# Reading a Minibinder Interface on a Cupin Domain

The target is a cupin domain-containing protein from Chloroflexota, possibly just one of its domains. All structures and changes in binding described here come from computation, not measurement.

Target sequence: MTLRIIRADEGETVRRTGQPIFEGEVHGHALTGNDSQHIGASLVHFSPGGRTRMHRHTSEQFLFVVSGIGQVGDHDGASTISTGDAVVLPPNTDHWHGAGDTHSPMTHLTVMRTDSETTVL

Starting binder: MKWLLVAIFSYEEFAEKLIKKLKERGVKFKSEKTEKSTLIFVPKEEMEEFDKAMEEFLEENKDKLPPDNFPVLYFKYAKYQLEYLKSQ

In silico complex, binder last:
């Protein structure tokens, strides 16, 4: 097997609005596919006001902000994140993220193990 | 046909400016309004011309985009957002 280059314009954007983990308008764009054994990676586009609900994963989650201004939060409060920022969420840690109340859209890369399980609160 | 979401605007004024440039260049696109935004989708085949239009739009508007109205940009345009954030 040779390395795979996944071009930025490859694939398609899929509407995620209405899924249990999301509030507001959310779209996704997968980067990894069924042939990725250990790493799941995708882009998530949050329109203004869009966000996840409070949730946790059984694995670490890595976020990298590609564009815009958003928030990451837990039970104690929220922090603003913007283009170029990264977030590391430890396993089994309650959190949420998205555009939030910034009035800006926000797009981030998300990376997790493919065997991660998510609990929405 | 496969569509890529290439921009999300909080204010319609800026969405309309980009849409004008897309029309001027003959770029195939879709726009969709939501309660709080305007979304712009482009097929993969149009991405080269879209990129040219987006760059012109960003150069013309980089000092005018408000902090709470950054469009969702393809990663290669992050420099405009970083320059704007630094100027605040």

The 88-residue minibinder lays its first strand along the target, with Leu5 against target Thr13, His27 and His45, and Ile8 against target Ser47 and Pro105. Binder Phe41 also meets target His27. A later binder loop forms backbone hydrogen bonds to target Ser67, and the third helix reaches target Val66 and Thr83.

Each mutant carries replacements in the binder and is compared with the parent sequence, the best design so far.

## 1. Leu5→Arg and Ile8→Val

In the first strand, Leu5 rests on target Thr13, His27 and His45, and Ile8 on target Ser47 and Pro105. Predicted affinity is much lower, and no reliable bound structure emerges. Burying a charge or shortening a hydrophobic side chain could each be responsible.

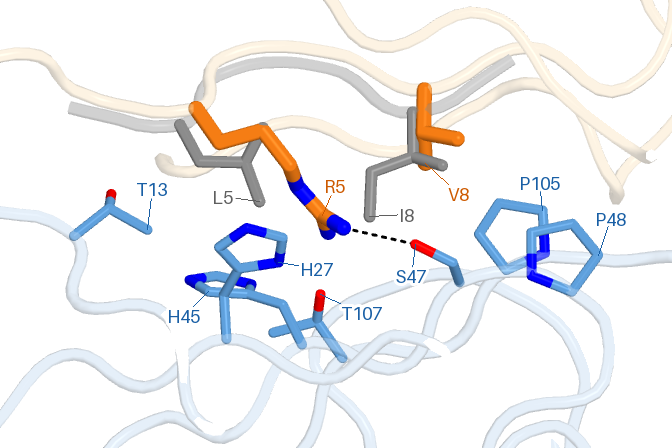
Leu5→Arg and Ile8→Val near target Thr13, His27, His45, Ser47 and Pro105, with old side chains gray, new ones orange and target residues blue. The close-ups each come from a single predicted structure, whose polar contacts are dashed; the description keeps to bonds found in a majority of the models.

## 2. Asn69→His and Leu73→Val

Both are loop residues: Asn69 grazes target His103, and the Leu73 backbone hydrogen-bonds to target Ser67. Predicted affinity is higher, and this mutant becomes the parent sequence. His69 now meets target Pro105 and Val73 target His45. This packing may outweigh the loss of a salt bridge between binder Glu32 and target Arg15.

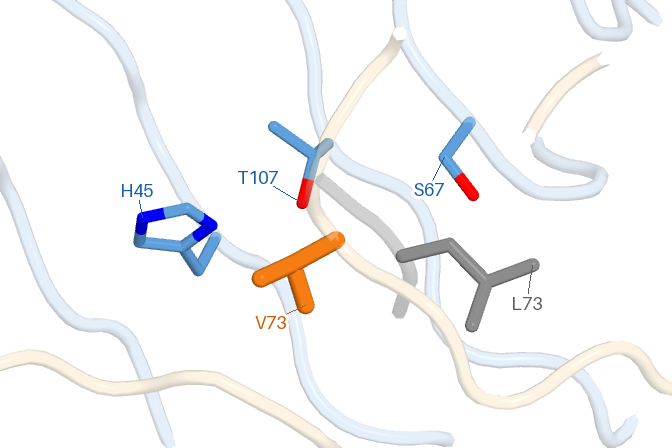
Leu73→Val with target His45, Ser67 and Thr107.

## 3. Leu39→Phe and Lys44→Val

Leu39, in the third strand, brushes target Glu25, His27 and Ser47, while Lys44, in the second helix, lies against target Asp9. The mutant has much lower predicted affinity. Phe39 engages its neighbors more fully, but binder Lys36 and His69 lose their contacts. The ring may shift the binder, and Val44 removes a favorable charge beside the aspartate.

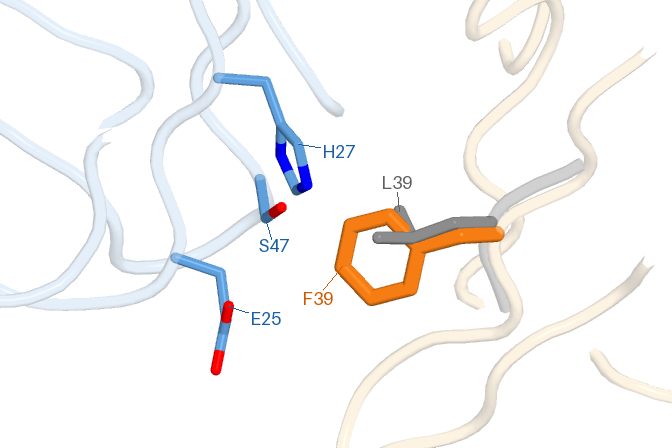
Leu39→Phe with target Glu25, His27 and Ser47.

## 4. Leu4→Lys and Ser10→Thr

Leu4, in the first strand, touches target Asp9 and Glu12; the loop residue Ser10 hydrogen-bonds to the backbone of target His103. Predicted affinity is lower. Lys4 bonds to the target backbone at Ala8 and Glu10, and Thr10 keeps its bond while reaching target Pro48. These contacts do not explain the decline.

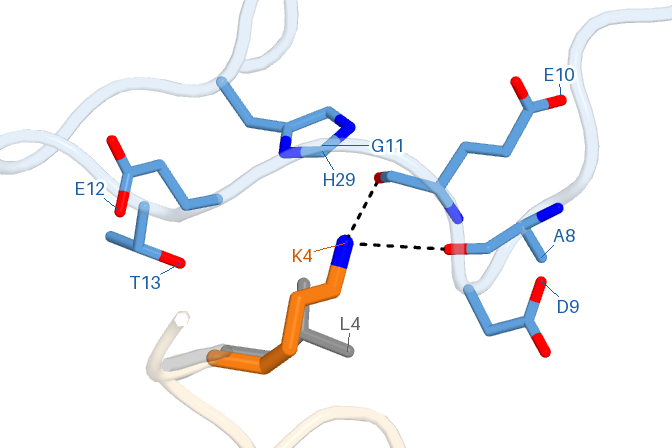
Leu4→Lys with target Ala8, Asp9, Glu10 and Glu12.

## 5. Lys2→Asp and Asp68→Glu

In separate loops, Lys2 leans on target Glu12, and Asp68 skims target Ile69 and the Thr102–Ser104 stretch. The result is lower predicted affinity. Glu68 gains a backbone hydrogen bond to target Ser104, but binder His69 leaves target Pro105. Asp2 also puts a negative charge beside Glu12, a plausible cost.

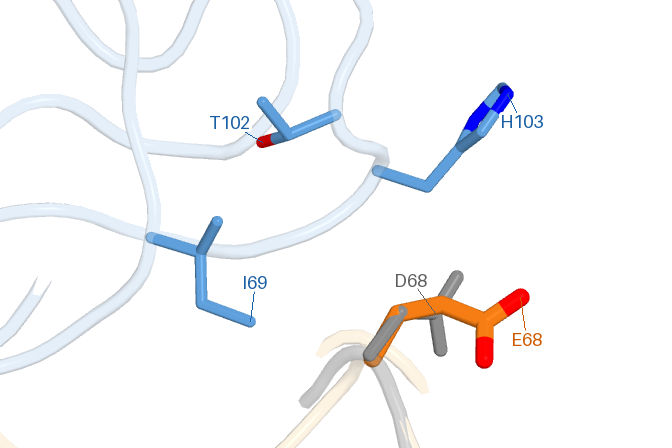
Asp68→Glu with target Ile69, Thr102 and His103.

## 6. His69→Glu and Gln81→Leu

His69 sits against target Pro105, and Gln81, in the third helix, hydrogen-bonds to target Thr83 and the Gly68 backbone. Predicted affinity is higher, so both replacements enter the parent sequence. Neither new residue holds a steady target contact. Instead, binder Phe70 settles on target Ser67 and Gly68, and binder Ala78 on Ser67, suggesting that the benefit comes from a closer fit of their neighbors.

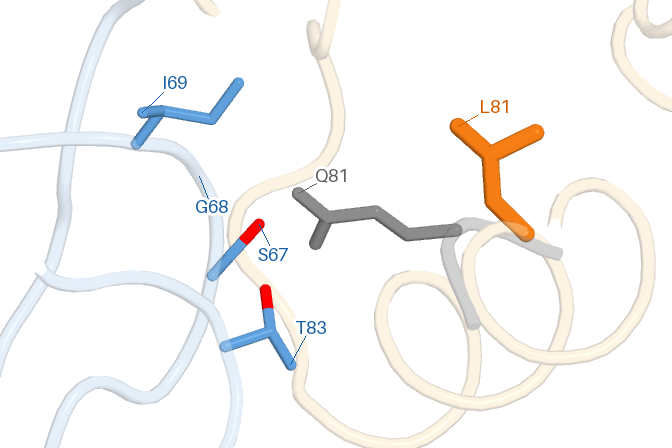
Gln81→Leu with target Ser67, Gly68, Ile69 and Thr83.

## 7. Lys36→Ala and Val73→Ser

The loop residues Lys36 and Val73 cover target Pro48 and His45, respectively. Here predicted affinity is much lower. Both smaller side chains scarcely reach their partners, and binder Phe70, Ala78 and Leu82 lose contacts too. Reduced nonpolar packing is the likely cause.

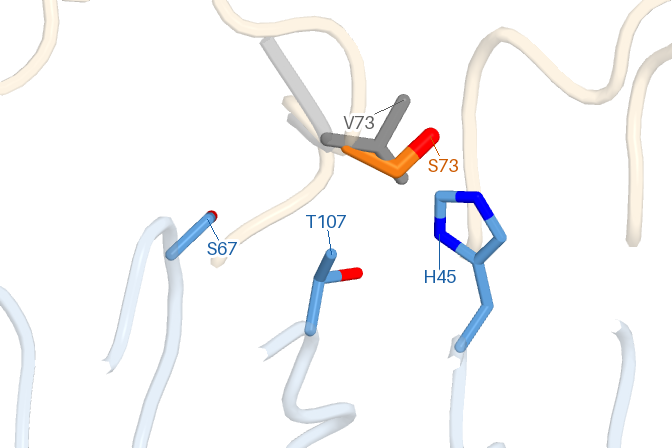
Val73→Ser with target His45, Ser67 and Thr107.

## 8. Phe41→Tyr and Val72→Tyr

Phe41, in the third strand, presses on target His27, and the Val72 backbone hydrogen-bonds to target Ser67. The pair gives much lower predicted affinity. Tyr41 trades packing for a hydrogen bond to His27. Tyr72 keeps its backbone bond and lies on Ser67, perhaps displacing binder Phe70 and Ala78, which lose that contact.

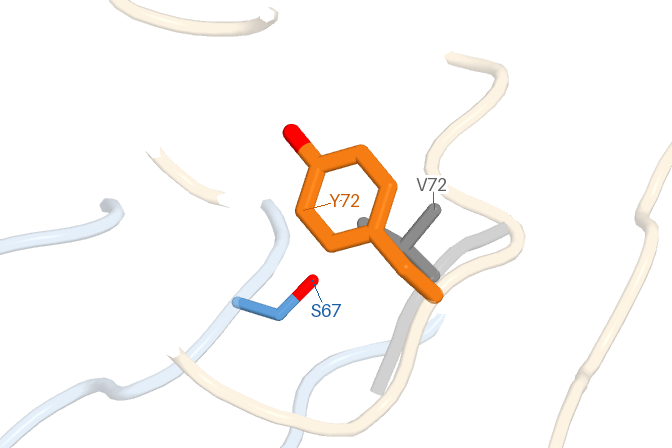
Val72→Tyr with target Ser67.

## 9. Asp68→Glu and Phe75→Leu

Asp68 now touches target His103, while Phe75, in the third helix, spans target Phe64 and Val66. Predicted affinity is far lower. Glu68 extends to target Ser104, but Leu75 reaches only Val66, and nearby binder contacts with target Ser67 and Thr83 loosen. Leucine may be too small for this hydrophobic patch.

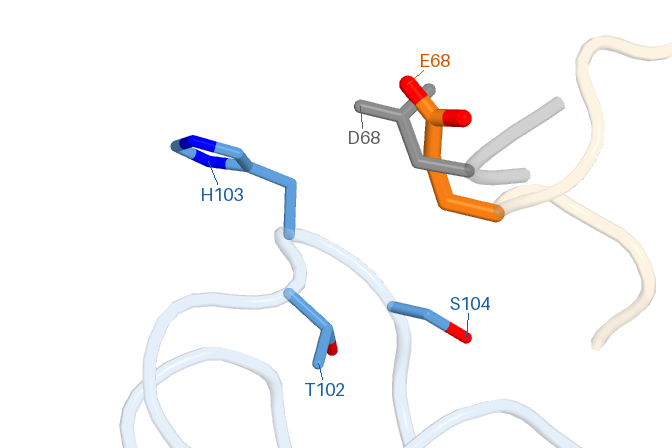
Asp68→Glu with target Thr102, His103 and Ser104.

## 10. Phe41→Thr and Leu82→Tyr

Phe41 rests on target His27, and Leu82, in the third helix, on target Thr83. This mutant's predicted affinity is much lower. Neither replacement keeps a steady contact; threonine is probably too short, while tyrosine may not fit where leucine does.

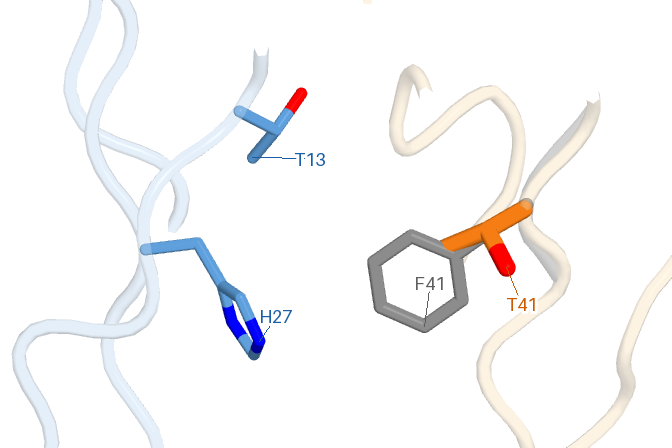
Phe41→Thr with target Thr13 and His27.

## 11. Phe41→Leu and Phe75→Gly

These rings contact target His27 and the target Phe64–Val66 patch, respectively. Without them, predicted affinity is much lower. Neither new residue engages the target steadily, and binder Val72 and Val73 lose their hold. Besides removing packing, glycine may destabilize the helix.

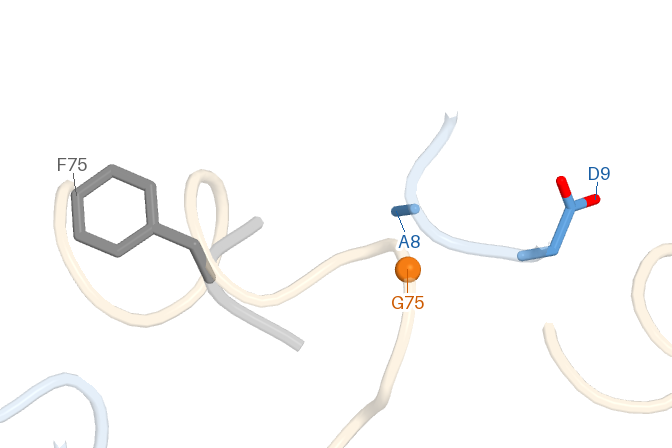
Phe75→Gly with target Ala8 and Asp9, the old binder superimposed on the new pose.

## 12. Leu4→His and Phe41→Thr

Leu4 lies against target Asp9, and Phe41 against target His27. Much lower predicted affinity follows. His4 hydrogen-bonds to the target backbone at Asp9 and Gly11, but Thr41 again has no steady partner. The added bonds apparently cannot offset the lost packing, which includes binder Phe75 on target Phe64.

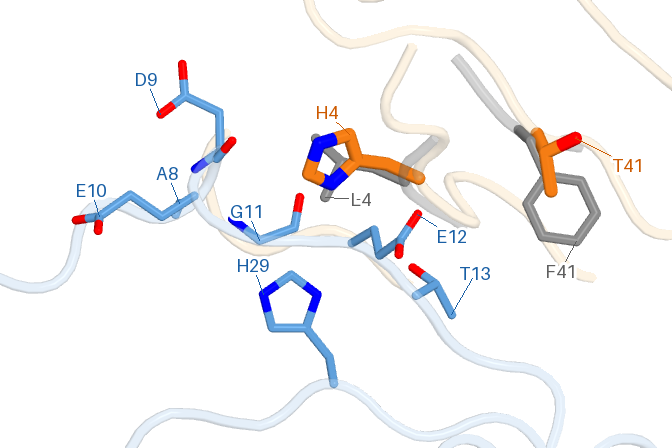
Leu4→His and Phe41→Thr, with target Asp9, Gly11, Thr13 and His29.

## 13. Leu39→Gln and Ala78→Thr

Leu39 lightly touches target His27 and Ser47, while Ala78, in the third helix, fits against target Ser67. Predicted affinity is much lower. Gln39 hydrogen-bonds to Ser47, but Thr78 and binder Phe70 both lose Ser67. A branched side chain may be too bulky for that close approach.

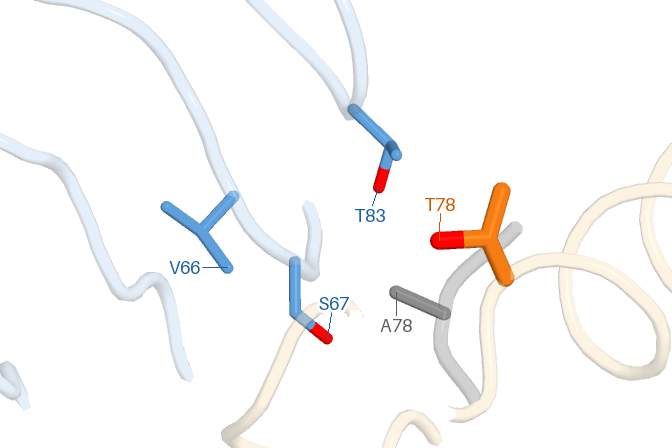
Ala78→Thr with target Val66, Ser67 and Thr83.

## 14. Ser10→Thr and Asp68→Thr

Both residues meet target His103, Ser10 by hydrogen-bonding to its backbone and Asp68 by packing. The mutant shows far lower predicted affinity. Thr10 loses the bond, Thr68 shifts to target Ser104, and binder Phe70 leaves target Ser67 and Gly68. Since Thr10 keeps its bond in mutant 4, the combination may be what disturbs this edge.

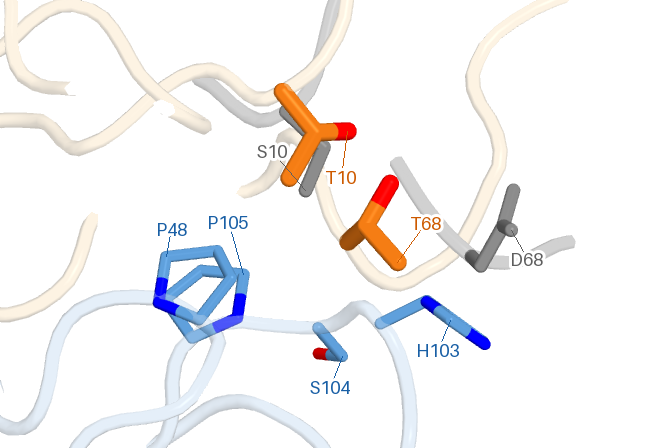
Asp68→Thr and Ser10→Thr with target Pro48, His103, Ser104 and Pro105, the old binder superimposed on the new pose.

## 15. Ile8→Leu and Val73→Asn

Ile8 contacts target Ser47 and Pro105, and Val73 contacts target His45. Predicted affinity is much lower. Leu8 keeps both partners, yet binder Leu5 leaves target His27 and binder Ser10 loses its hydrogen bond. Asn73 abandons His45, suggesting, as serine does, that this position prefers a nonpolar side chain.

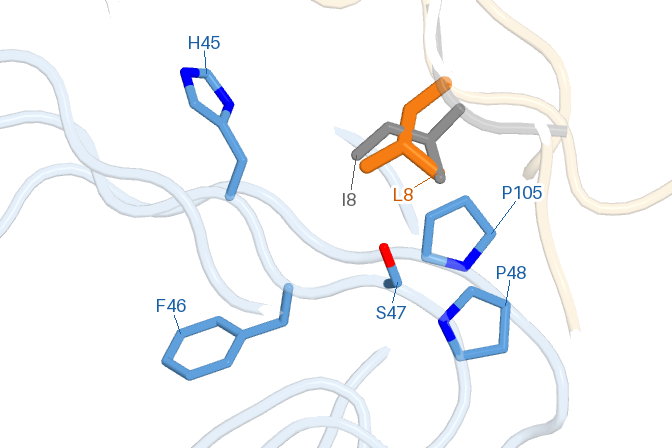
Ile8→Leu with target His45, Ser47, Pro48 and Pro105.

## 16. Phe41→Tyr and Phe75→Tyr

Each ring gains a hydroxyl, Phe41 beside target His27 and Phe75 beside target Phe64 and Val66. Predicted affinity proves much lower. Tyr41 hydrogen-bonds to His27, and Tyr75 keeps its partners while adding target Thr83. The contacts offer no clear explanation, though stripping water from the hydroxyls may be costly.

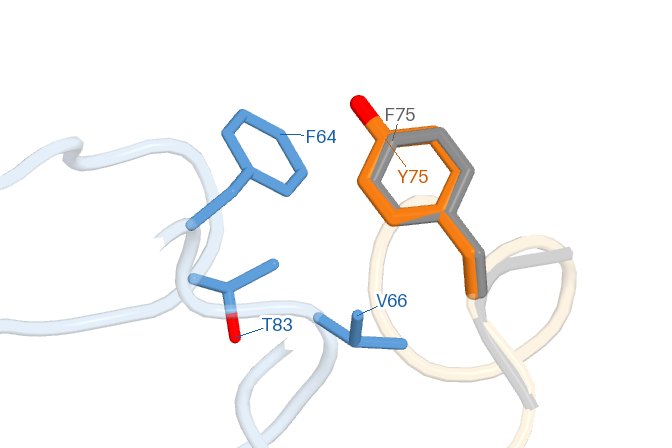
Phe75→Tyr with target Phe64, Val66 and Thr83.

## 17. Lys2→Arg and Leu4→Gln

Lys2 touches target Glu12, and Leu4 target Asp9. Together the replacements give much lower predicted affinity. Arg2 preserves charge and contact, while Gln4 bonds to the backbone of target Ala8 and reaches target His29. No lost contact explains this, but every polar residue tried at position 4 accompanies a decline.

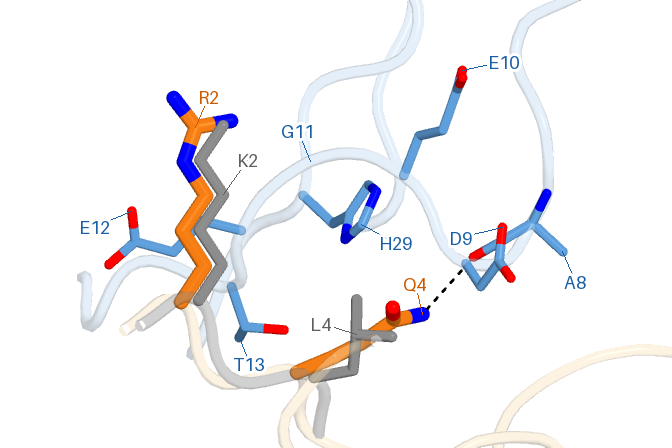
Leu4→Gln and Lys2→Arg with target Ala8, Asp9, Glu12 and His29.

## 18. Ile8→Leu and Val72→Phe

Ile8 lies on target Ser47 and Pro105, and the Val72 backbone bonds to target Ser67. Predicted affinity is lower. Both positions retain these contacts, but binder Leu5 leaves target His27, as in mutant 15. Leucine's different branching may nudge the first strand.

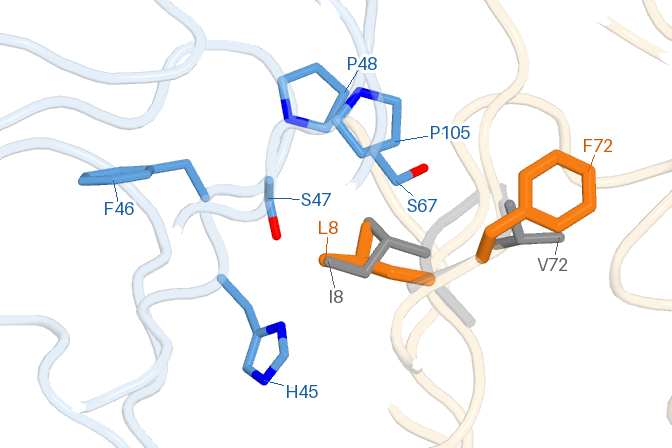
Ile8→Leu and Val72→Phe with target Ser47, Ser67 and Pro105.

## 19. Phe70→Lys and Val72→Thr

In the same loop, Phe70 covers target Ser67 and Gly68, and Val72 makes its backbone bond to Ser67. The outcome is much lower predicted affinity. Thr72 adds a side-chain hydrogen bond to Ser67, while Lys70 slides toward target Ile69 and binder Leu82 leaves target Thr83. The new bond seems a poor exchange for nonpolar packing.

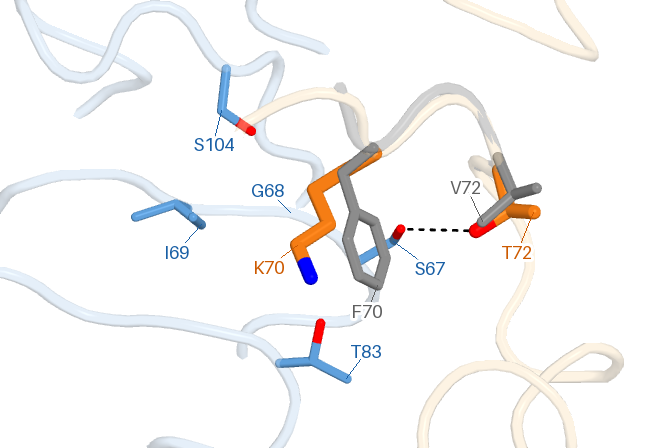
Phe70→Lys and Val72→Thr with target Ser67, Gly68, Ile69 and Thr83.

## What the target wants from a binder

The best design is mutant 6, which differs from the start by Asn69→Glu, Leu73→Val and Gln81→Leu. Its predicted affinity is much higher than the starting design's, and its interface is modelled with confidence.

Final binder: MKWLLVAIFSYEEFAEKLIKKLKERGVKFKSEKTEKSTLIFVPKEEMEEFDKAMEEFLEENKDKLPPDEFPVVYFKYAKYLLEYLKSQ

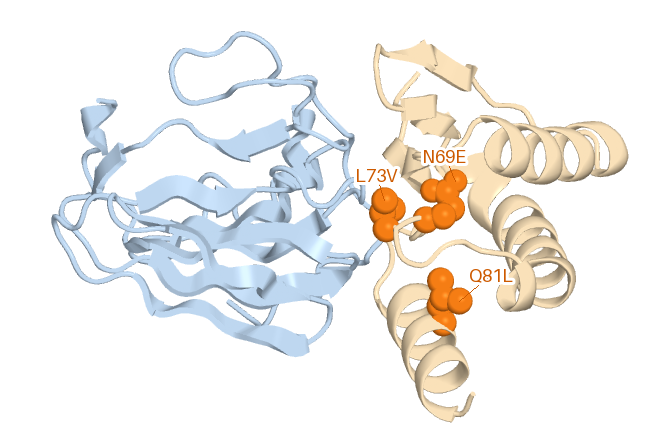
The final complex, with the target pale blue, the binder pale orange and the side chains that differ from the start as orange spheres.

Because replacements come in pairs, individual preferences remain inferences. The predictions favor nonpolar side chains of the right shape: binder Leu5 and Phe41 at target His27, Ile8 at target Ser47 and Pro105, Val73 at target His45, and Phe75 on target Phe64 and Val66. Around target Ser67, they favor the ring of binder Phe70, a small Ala78 and the backbone hydrogen bond from Val72, with Leu82 on nearby target Thr83.

At the edges, they favor keeping binder Lys2 and Lys44 beside target Glu12 and Asp9, Leu4 beside Asp9, and Ser10 and Asp68 at target His103. Binder positions 69 and 81 need no steady target contact.

The changes to avoid, by these predictions, are shrinking or hydroxylating Phe41 and Phe75, making position 4 or 73 polar, and adding bulk near target Ser67. An extra hydrogen bond is no reason in itself to expect higher affinity, especially when it comes at the expense of existing packing.